# An antibody Fv against a winged helix-turn-helix transcriptional regulator

Target, from the Terrabacteria group (possibly a single domain): MPKRQDDVLSGVLNDVLADKIIEVIQNDPKITQVELVKILNIPYRSLQRKMDEMKDSGRIERIGGKRYGHWKINE

Starting Fv, numbered sequentially along each chain: VH: QVQLVQSGAEVKKPGASVKVSCKASGYTFTSSDMNWVRQAPGQGLEWIGWISPNGGFTKYNEKFKGRVTMTRDTSISTAYMELSRLRSDDTAVYYCATNEPGSPFLMAYWGQGTLVTVSS VL: DIQMTQSPSSLSASVGDRVTITCKASQNVGDFFAWFQQKPGKAPKALIYSASNLASGVPSRFSGSGSGTDFTLTISSLQPEDFATYYCQQDSSYPLTFGQGTKLEIK

Modelled complex:
Amino acid sequence: MPKRQDDVLSGVLNDVLADKIIEVIQNDPKITQVELVKILNIPYRSLQRKMDEMKDSGRIERIGGKRYGHWKINE
Amino acid sequence: QVQLVQSGAEVKKPGASVKVSCKASGYTFTSSDMNWVRQAPGQGLEWIGWISPNGGFTKYNEKFKGRVTMTRDTSISTAYMELSRLRSDDTAVYYCATNEPGSPFLMAYWGQGTLVTVSS
Amino acid sequence: DIQMTQSPSSLSASVGDRVTITCKASQNVGDFFAWFQQKPGKAPKALIYSASNLASGVPSRFSGSGSGTDFTLTISSLQPEDFATYYCQQDSSYPLTFGQGTKLEIK
Repeated sequence: MPKRQDDVLSGVLNDVLADKIIEVIQNDPKITQVELVKILNIPYRSLQRKMDEMKDSGRIERIGGKRYGHWKINE
Repeated sequence: QVQLVQSGAEVKKPGASVKVSCKASGYTFTSSDMNWVRQAPGQGLEWIGWISPNGGFTKYNEKFKGRVTMTRDTSISTAYMELSRLRSDDTAVYYCATNEPGSPFLMAYWGQGTLVTVSS
Repeated sequence: DIQMTQSPSSLSASVGDRVTITCKASQNVGDFFAWFQQKPGKAPKALIYSASNLASGVPSRFSGSGSGTDFTLTISSLQPEDFATYYCQQDSSYPLTFGQGTKLEIK
């Protein structure tokens, strides 16, 4: 049985790391993941997994490439 | 040297509001989130919420949503927590706490605490 | 809410003893986990962040281990100044929650 949709959405909305990432992106949409790791002081793989989850859920979107693109925050 | 200095103790009646201040020094105030945590007498620690450095993000513990407002004034490096419609079980020491600059998951610096007593 | 359950709720130990305190989270918190020390009349003091990192200025006799749901704080050789109440905390999910505390008495 697949998990309830409410359980999945609740986990995303209550995620502390996700909110801190959003806060940084709001102030610097062009920030790279390498720069984010330095600001957040967490392992790169942890940041990468979280941002992949946020992209998969539609919370954020990368516009353009890794080096010269920017982050778009979706409602 | 990081320092958080809170406003003095307050005695309030039920139904009133209290606004506790937390003045920061020794670090760049806009570089770290500010948390508020309370502790009722003889009890454990309870997180109230946090406010982002620019004030664009606030998160409140749902227990307090609708009664708590967190603000800040960067010109005087001061954060505020206002709790309204006070009741006797709001009696607690209220702490402000900020993260280590460069380590946003390390809640390293705490104010001295502000005792708020709510009694009829 | 993620409940944080500490064990034991209190203990007495002698100077020089090795002490362990455990904390169990009701849900997976990864490494978003901290330990705090609080002495009577004082604000909490951070000891461990991100499950195993020692906060600045904290003596090396303190260490943290664990990930996910089960975490341990260890004091390798208890000192008289370690009399305090210890709290675990998760900062993975809102609301941030603390354990109910472990009171450590030095004999």

All the structures and binding effects here were predicted by computer, and none was measured.

## 1. Heavy 54 and 104, light 32

The first mutant changed heavy asparagine 54 to tyrosine, heavy proline 104 to leucine and light phenylalanine 32 to leucine. It was predicted to be strongly deleterious. Heavy Leu104 still rested on target Lys20 and Leu40, but heavy 54 lost its hydrogen bond to target Asn27, and light Leu32 only grazed target Leu17, where the ring had packed.

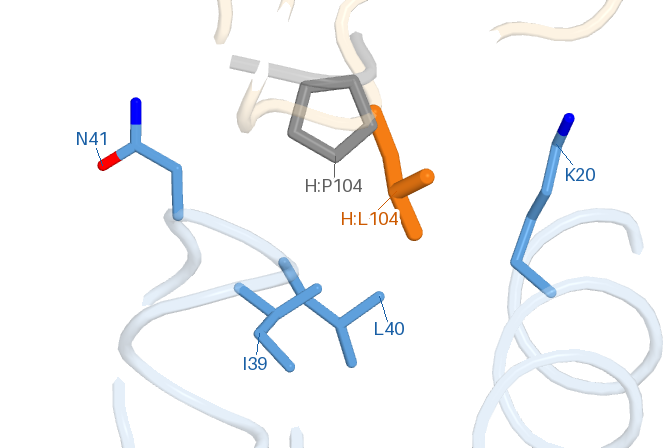
Heavy proline 104 to leucine near target Lys20 and Leu40, with the old side chain gray, the new one orange and the target blue. Dashes in these pictures mark polar contacts in a single prediction; a bond that most other predictions lack is treated as absent in the text.

## 2. Heavy 54 and 103, light 32

Next came heavy asparagine 54 to threonine, heavy serine 103 to glycine and light phenylalanine 32 to leucine, also predicted to be strongly deleterious. Hydrogen bonds to target Asn27 and Asn41 disappeared, and light Leu32 made no lasting contact. Both mutants had altered heavy 54 and light 32, so either could have been the sensitive spot.

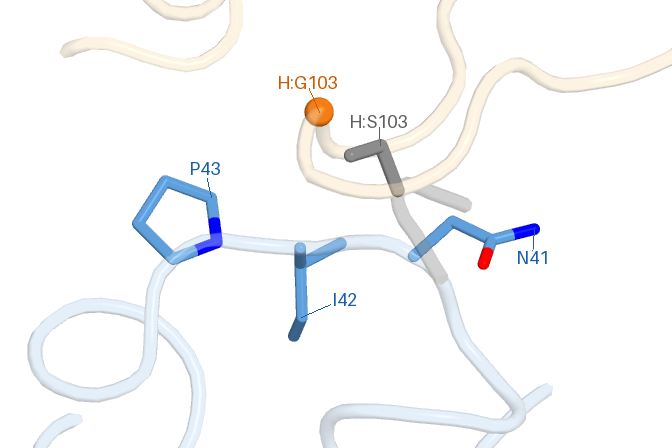
Heavy serine 103 to glycine near target Asn41 and Ile42, with the old binder overlaid on the new pose.

## 3. Light 49 and 93

Light tyrosine 49 to phenylalanine, with light serine 93 to tyrosine, was predicted to be neutral. Framework position 49 had hardly reached the target, and light Tyr93's new packing on target Asp15 brought no apparent gain. We kept the starting design.

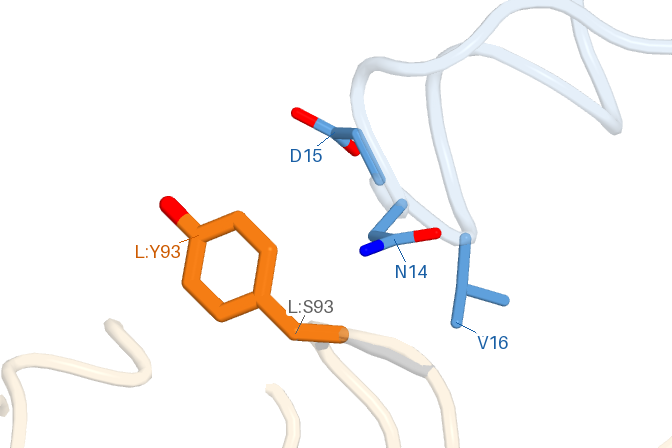
Light serine 93 to tyrosine beside target Asn14, Asp15 and Val16, with the old binder overlaid on the new pose.

## 4. Heavy 33, light 92

For heavy aspartate 33 to serine and light serine 92 to asparagine, the prediction was neutral. In CDR-H1, the aspartate had paired with target Lys20 but sat near the like-charged Glu23. The serine hydrogen-bonded to that glutamate instead, and the pose shifted. Meanwhile, light 92 lost its backbone hydrogen bond to target Val16, perhaps cancelling a gain.

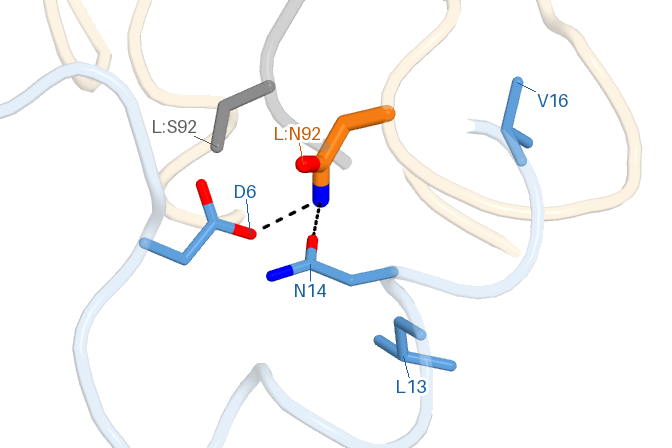
Light serine 92 to asparagine near target Leu13, Asn14 and Val16.

## 5. Heavy 33 and 55

Heavy aspartate 33 to serine, now with heavy glycine 55 to asparagine, was predicted to be beneficial. Again the pose shifted and heavy Ser33 bonded to target Glu23, while heavy Trp50 settled against target Asp19. Heavy Asn55 merely brushed target Gln26, so the difference from mutant 4 may have come from leaving light Ser92 intact. This became the best design so far.

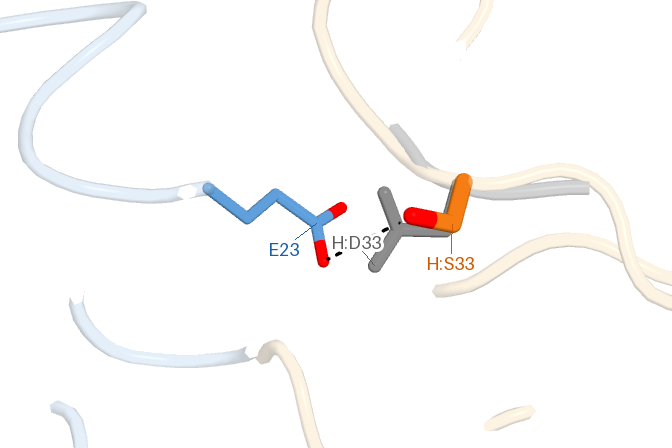
Heavy aspartate 33 to serine beside target Glu23, with the old binder overlaid on the new pose.

## 6. Heavy 57, light 32

Heavy phenylalanine 57 to arginine and light phenylalanine 32 to tyrosine were together predicted to be beneficial. The heavy-chain ring had lost contact when the pose shifted; arginine now formed a salt bridge with target Glu75, despite the nearby Arg59. In CDR-L1, tyrosine hydrogen-bonded to target Asp7 and packed on Val12, Asn14 and Ile42. Both mutations were carried forward.

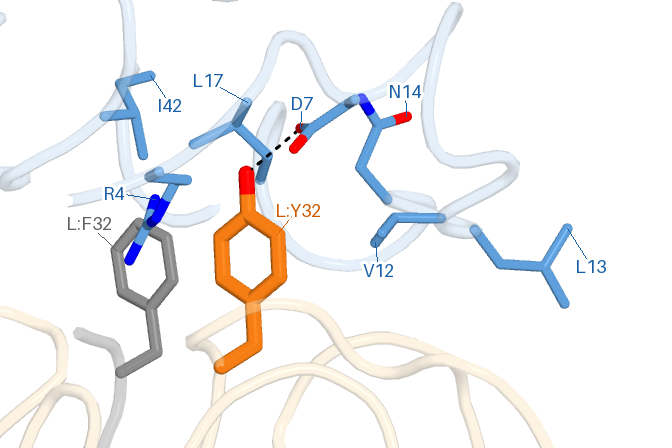
Light phenylalanine 32 to tyrosine among target Asp7, Val12, Asn14 and Ile42.

## 7. Light 28 and 94

Changing light asparagine 28 to methionine and light tyrosine 94 to lysine was predicted to be strongly deleterious. Methionine could not keep the hydrogen bond to target Ser10's backbone. Lysine gave up packing on target Asp15 and Val16 and a hydrogen bond to Asp19, and landed near the like-charged Lys20.

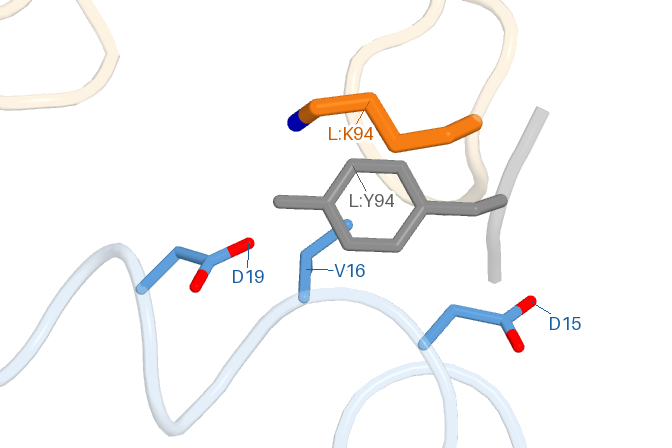
Light tyrosine 94 to lysine near target Asp15, Val16 and Asp19.

## 8. Heavy 57 and 99, light 32

This mutant combined heavy arginine 57 to phenylalanine, heavy asparagine 99 to aspartate and light tyrosine 32 to tryptophan. The predicted effect was strongly deleterious. The salt bridge to target Glu75 and the hydrogen bond to target Asp7 were gone. Heavy Asp99 paired with target Lys20 but faced Glu23, recreating the conflict we saw with heavy Asp33.

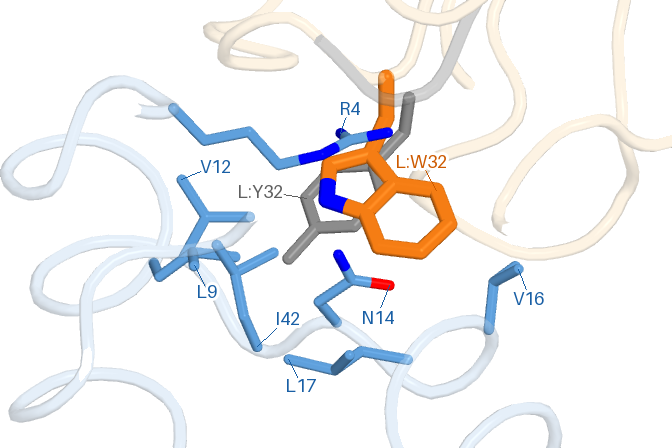
Light tyrosine 32 to tryptophan near target Arg4, Val16 and Leu17.

## 9. Heavy 33, light 31 and 94

Heavy serine 33 to tyrosine, light aspartate 31 to glutamine and light tyrosine 94 to isoleucine were jointly predicted to be beneficial. The pose shifted, and heavy Tyr33 lay across target Asp19, Ile22 and Glu23, hydrogen-bonding to Asp19. Light Ile94 kept the packing on target Asp15 and Val16 and added a backbone hydrogen bond to Asp15. Light 31 surrendered a salt bridge with target Arg4. Although no mutation could take sole credit, this became the best design so far.

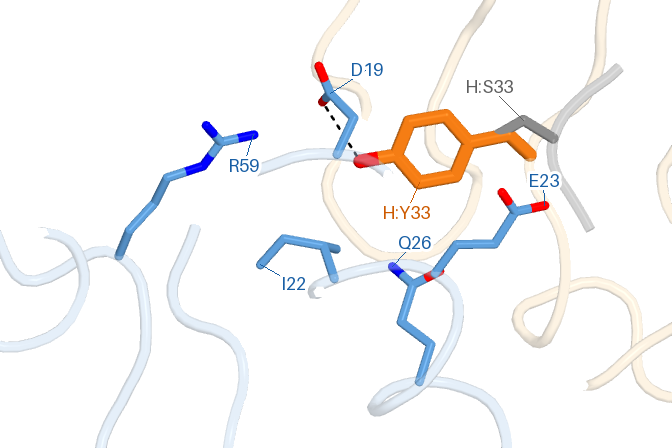
Heavy serine 33 to tyrosine against target Asp19, Ile22 and Glu23.

## 10. Light 32 and 94

Light tyrosine 32 to tryptophan, with light isoleucine 94 to leucine, was predicted to be deleterious. In the shifted pose, the tyrosine had packed on target Val12 and Leu13 and bonded to the backbones of Leu40 and Asn41. Tryptophan packed elsewhere and kept only the bond to target Leu40, while light Leu94 lost hold of target Asp15.

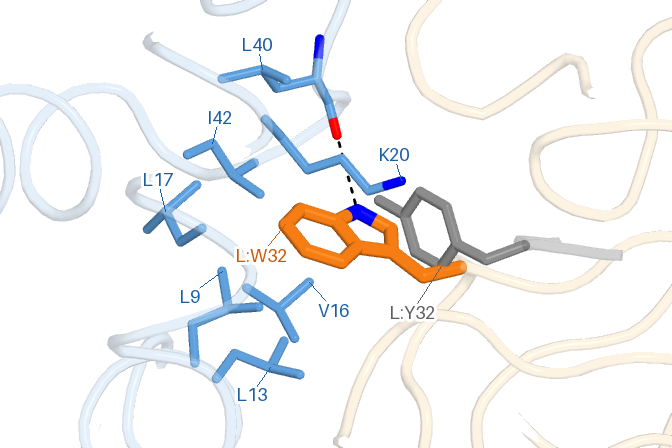
Light tyrosine 32 to tryptophan among target Val16, Leu17, Leu40 and Ile42.

## 11. Heavy 31, 54 and 99

Heavy serine 31 to glycine, heavy asparagine 54 to leucine and heavy asparagine 99 to aspartate were predicted to be strongly deleterious together. The old residues had touched target Asn27, Gln26 and Glu23, respectively, along one helix. No reliable pose emerged, so we could not tell which contact had failed.

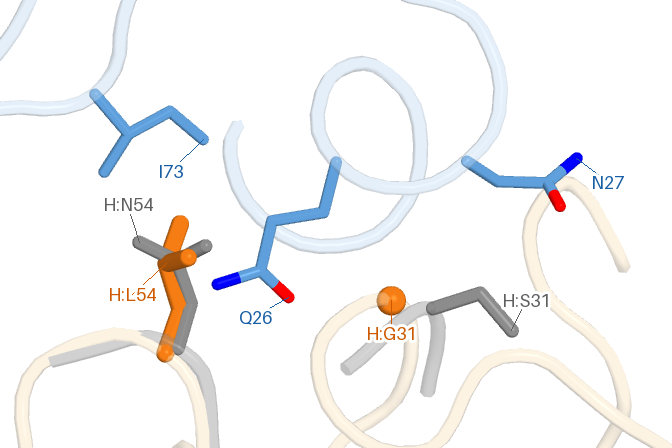
Heavy asparagine 54 to leucine and serine 31 to glycine near target Gln26 and Asn27, overlaid on the earlier pose.

## 12. Heavy 52 and 104, light 29

The prediction for heavy serine 52 to arginine, heavy proline 104 to threonine and light valine 29 to isoleucine was strongly deleterious. Again the binder could not be placed with confidence. Heavy Ser52 had bonded to target Gln26, and heavy Pro104 had rested on target Val24 and Ile39. Arginine may have been too bulky, or CDR-H3 may have needed proline's rigidity.

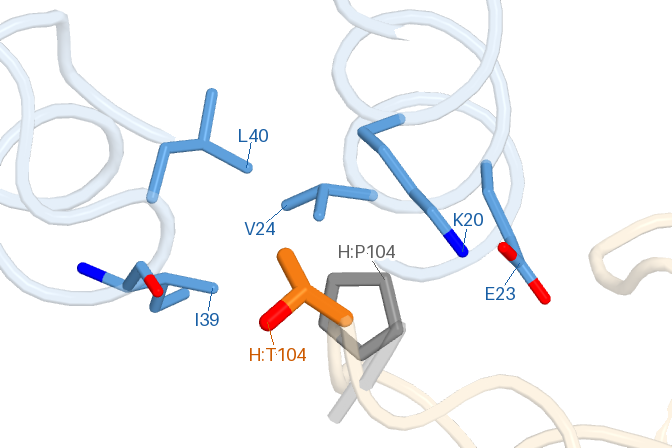
Heavy proline 104 to threonine near target Lys20, Val24 and Ile39, overlaid on the earlier pose.

## 13. Heavy 33, light 92

Heavy tyrosine 33 to isoleucine, paired with light serine 92 to arginine, was predicted to be deleterious. Isoleucine held on to target Glu23 but not Asp19 or Ile22, and heavy Ser52 lost target Gln26. Light Arg92 gained a salt bridge with target Asp15, which did not rescue the pair.

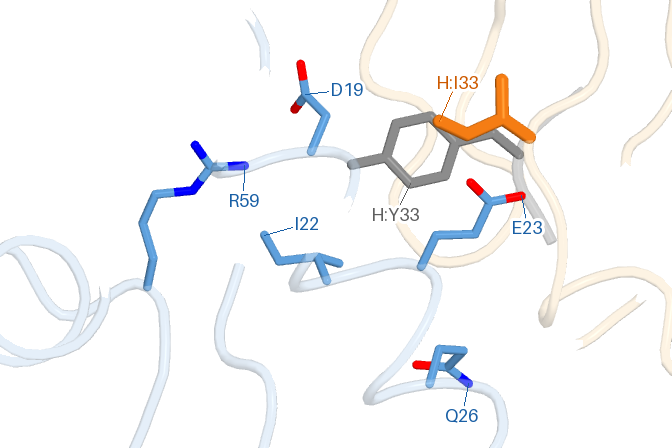
Heavy tyrosine 33 to isoleucine near target Asp19, Ile22 and Glu23.

## 14. Heavy 57, light 32

A deleterious effect was predicted for heavy arginine 57 to phenylalanine with light tyrosine 32 to phenylalanine. Heavy Phe57 packed on target Arg59 and Glu75, removing a like-charge pairing. Light Phe32 kept its packing but lost the bonds to target Leu40 and Asn41, suggesting that the hydroxyl mattered.

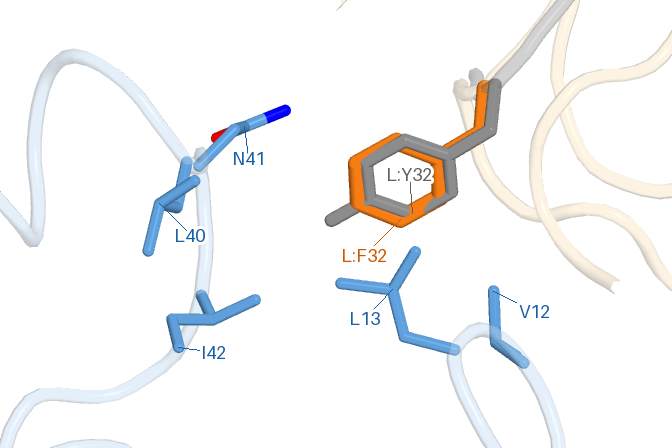
Light tyrosine 32 to phenylalanine among target Val12, Leu13, Leu40 and Asn41.

## 15. Heavy 54, light 91

Heavy asparagine 54 to serine and light aspartate 91 to phenylalanine were predicted to be strongly deleterious. Heavy Asn54 had packed on target Gln26, whereas light Asp91 had scarcely met the target. Without a trustworthy new pose, the contacts offered no explanation.

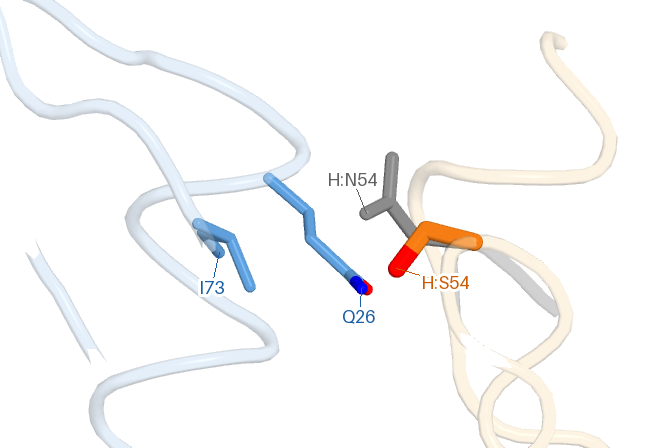
Heavy asparagine 54 to serine near target Gln26 and Ile73, overlaid on the earlier pose.

## 16. Heavy 33, light 93

With heavy tyrosine 33 to arginine and light serine 93 to phenylalanine, the prediction was strongly deleterious. Light 93 stayed peripheral. Heavy Arg33 formed a salt bridge with target Glu23 but approached Lys20, mirroring the original aspartate's predicament. Either charge, it seemed, met a like-charged neighbour here.

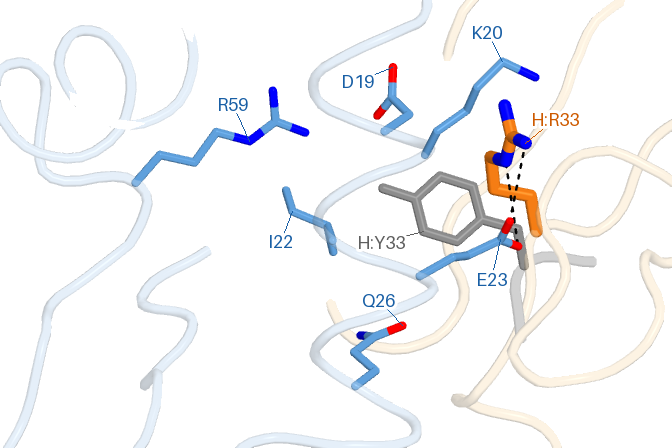
Heavy tyrosine 33 to arginine near target Asp19, Lys20 and Glu23.

## 17. Heavy 33, light 94

Heavy tyrosine 33 to leucine, with light isoleucine 94 to leucine, was predicted to be neutral and was not kept. Light Leu94 preserved its contacts this time, casting suspicion on the tryptophan in mutant 10. Heavy Leu33 held only target Glu23, as isoleucine had, so losing tyrosine's wider contacts probably did not by itself explain mutant 13.

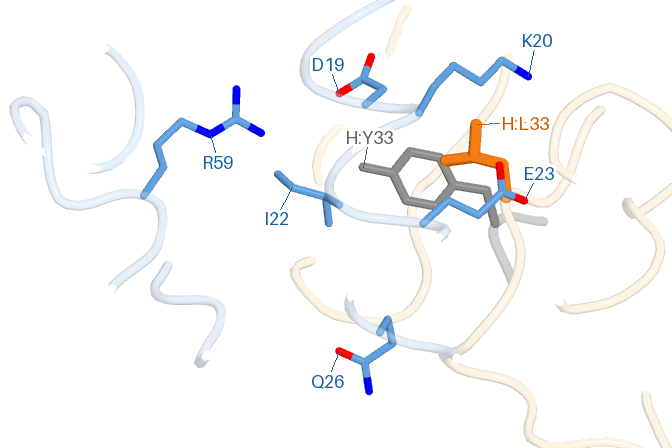
Heavy tyrosine 33 to leucine near target Asp19, Ile22 and Glu23.

## What the predictions favored

The best design overall was mutant 9, predicted to be far better than the start, with a confidently modelled interface. It had accumulated heavy Tyr33, Asn55 and Arg57, and light Gln31, Tyr32 and Ile94.

Final sequence: VH: QVQLVQSGAEVKKPGASVKVSCKASGYTFTSSYMNWVRQAPGQGLEWIGWISPNNGRTKYNEKFKGRVTMTRDTSISTAYMELSRLRSDDTAVYYCATNEPGSPFLMAYWGQGTLVTVSS VL: DIQMTQSPSSLSASVGDRVTITCKASQNVGQYFAWFQQKPGKAPKALIYSASNLASGVPSRFSGSGSGTDFTLTISSLQPEDFATYYCQQDSSIPLTFGQGTKLEIK

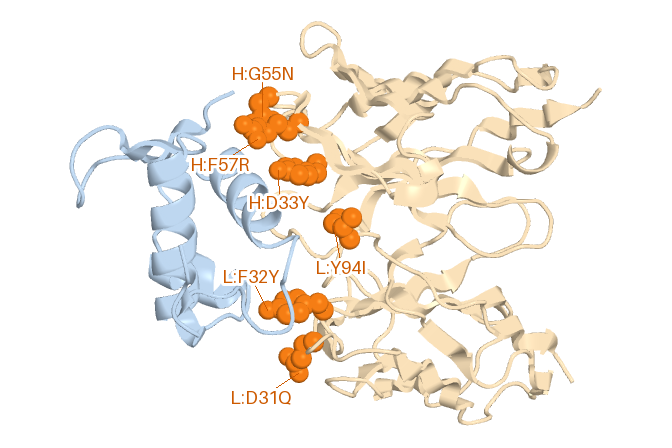
The final complex, with the target pale blue, the binder pale orange and the side chains that differ from the start as orange spheres.

So what did this target want? Along its helix from Asp19 to Asn27, the predictions favored uncharged partners near Lys20 and Glu23: tyrosine or leucine at heavy 33 and asparagine at heavy 99. Heavy Trp50, Pro104 and Phe105 supplied packing, heavy Lys59 paired with target Asp19, and heavy Ser52 and Asn54 met target Gln26. On the light chain, they favored tyrosine at 32, offering both a ring and a hydroxyl, and isoleucine or leucine at 94 against target Asp15 and Val16.

They disfavored a charge at heavy 33, aspartate at heavy 99, lysine at light 94, and replacing heavy Asn54, heavy Pro104 or light Tyr32. Because mutations always came in groups, each of these preferences remained an inference.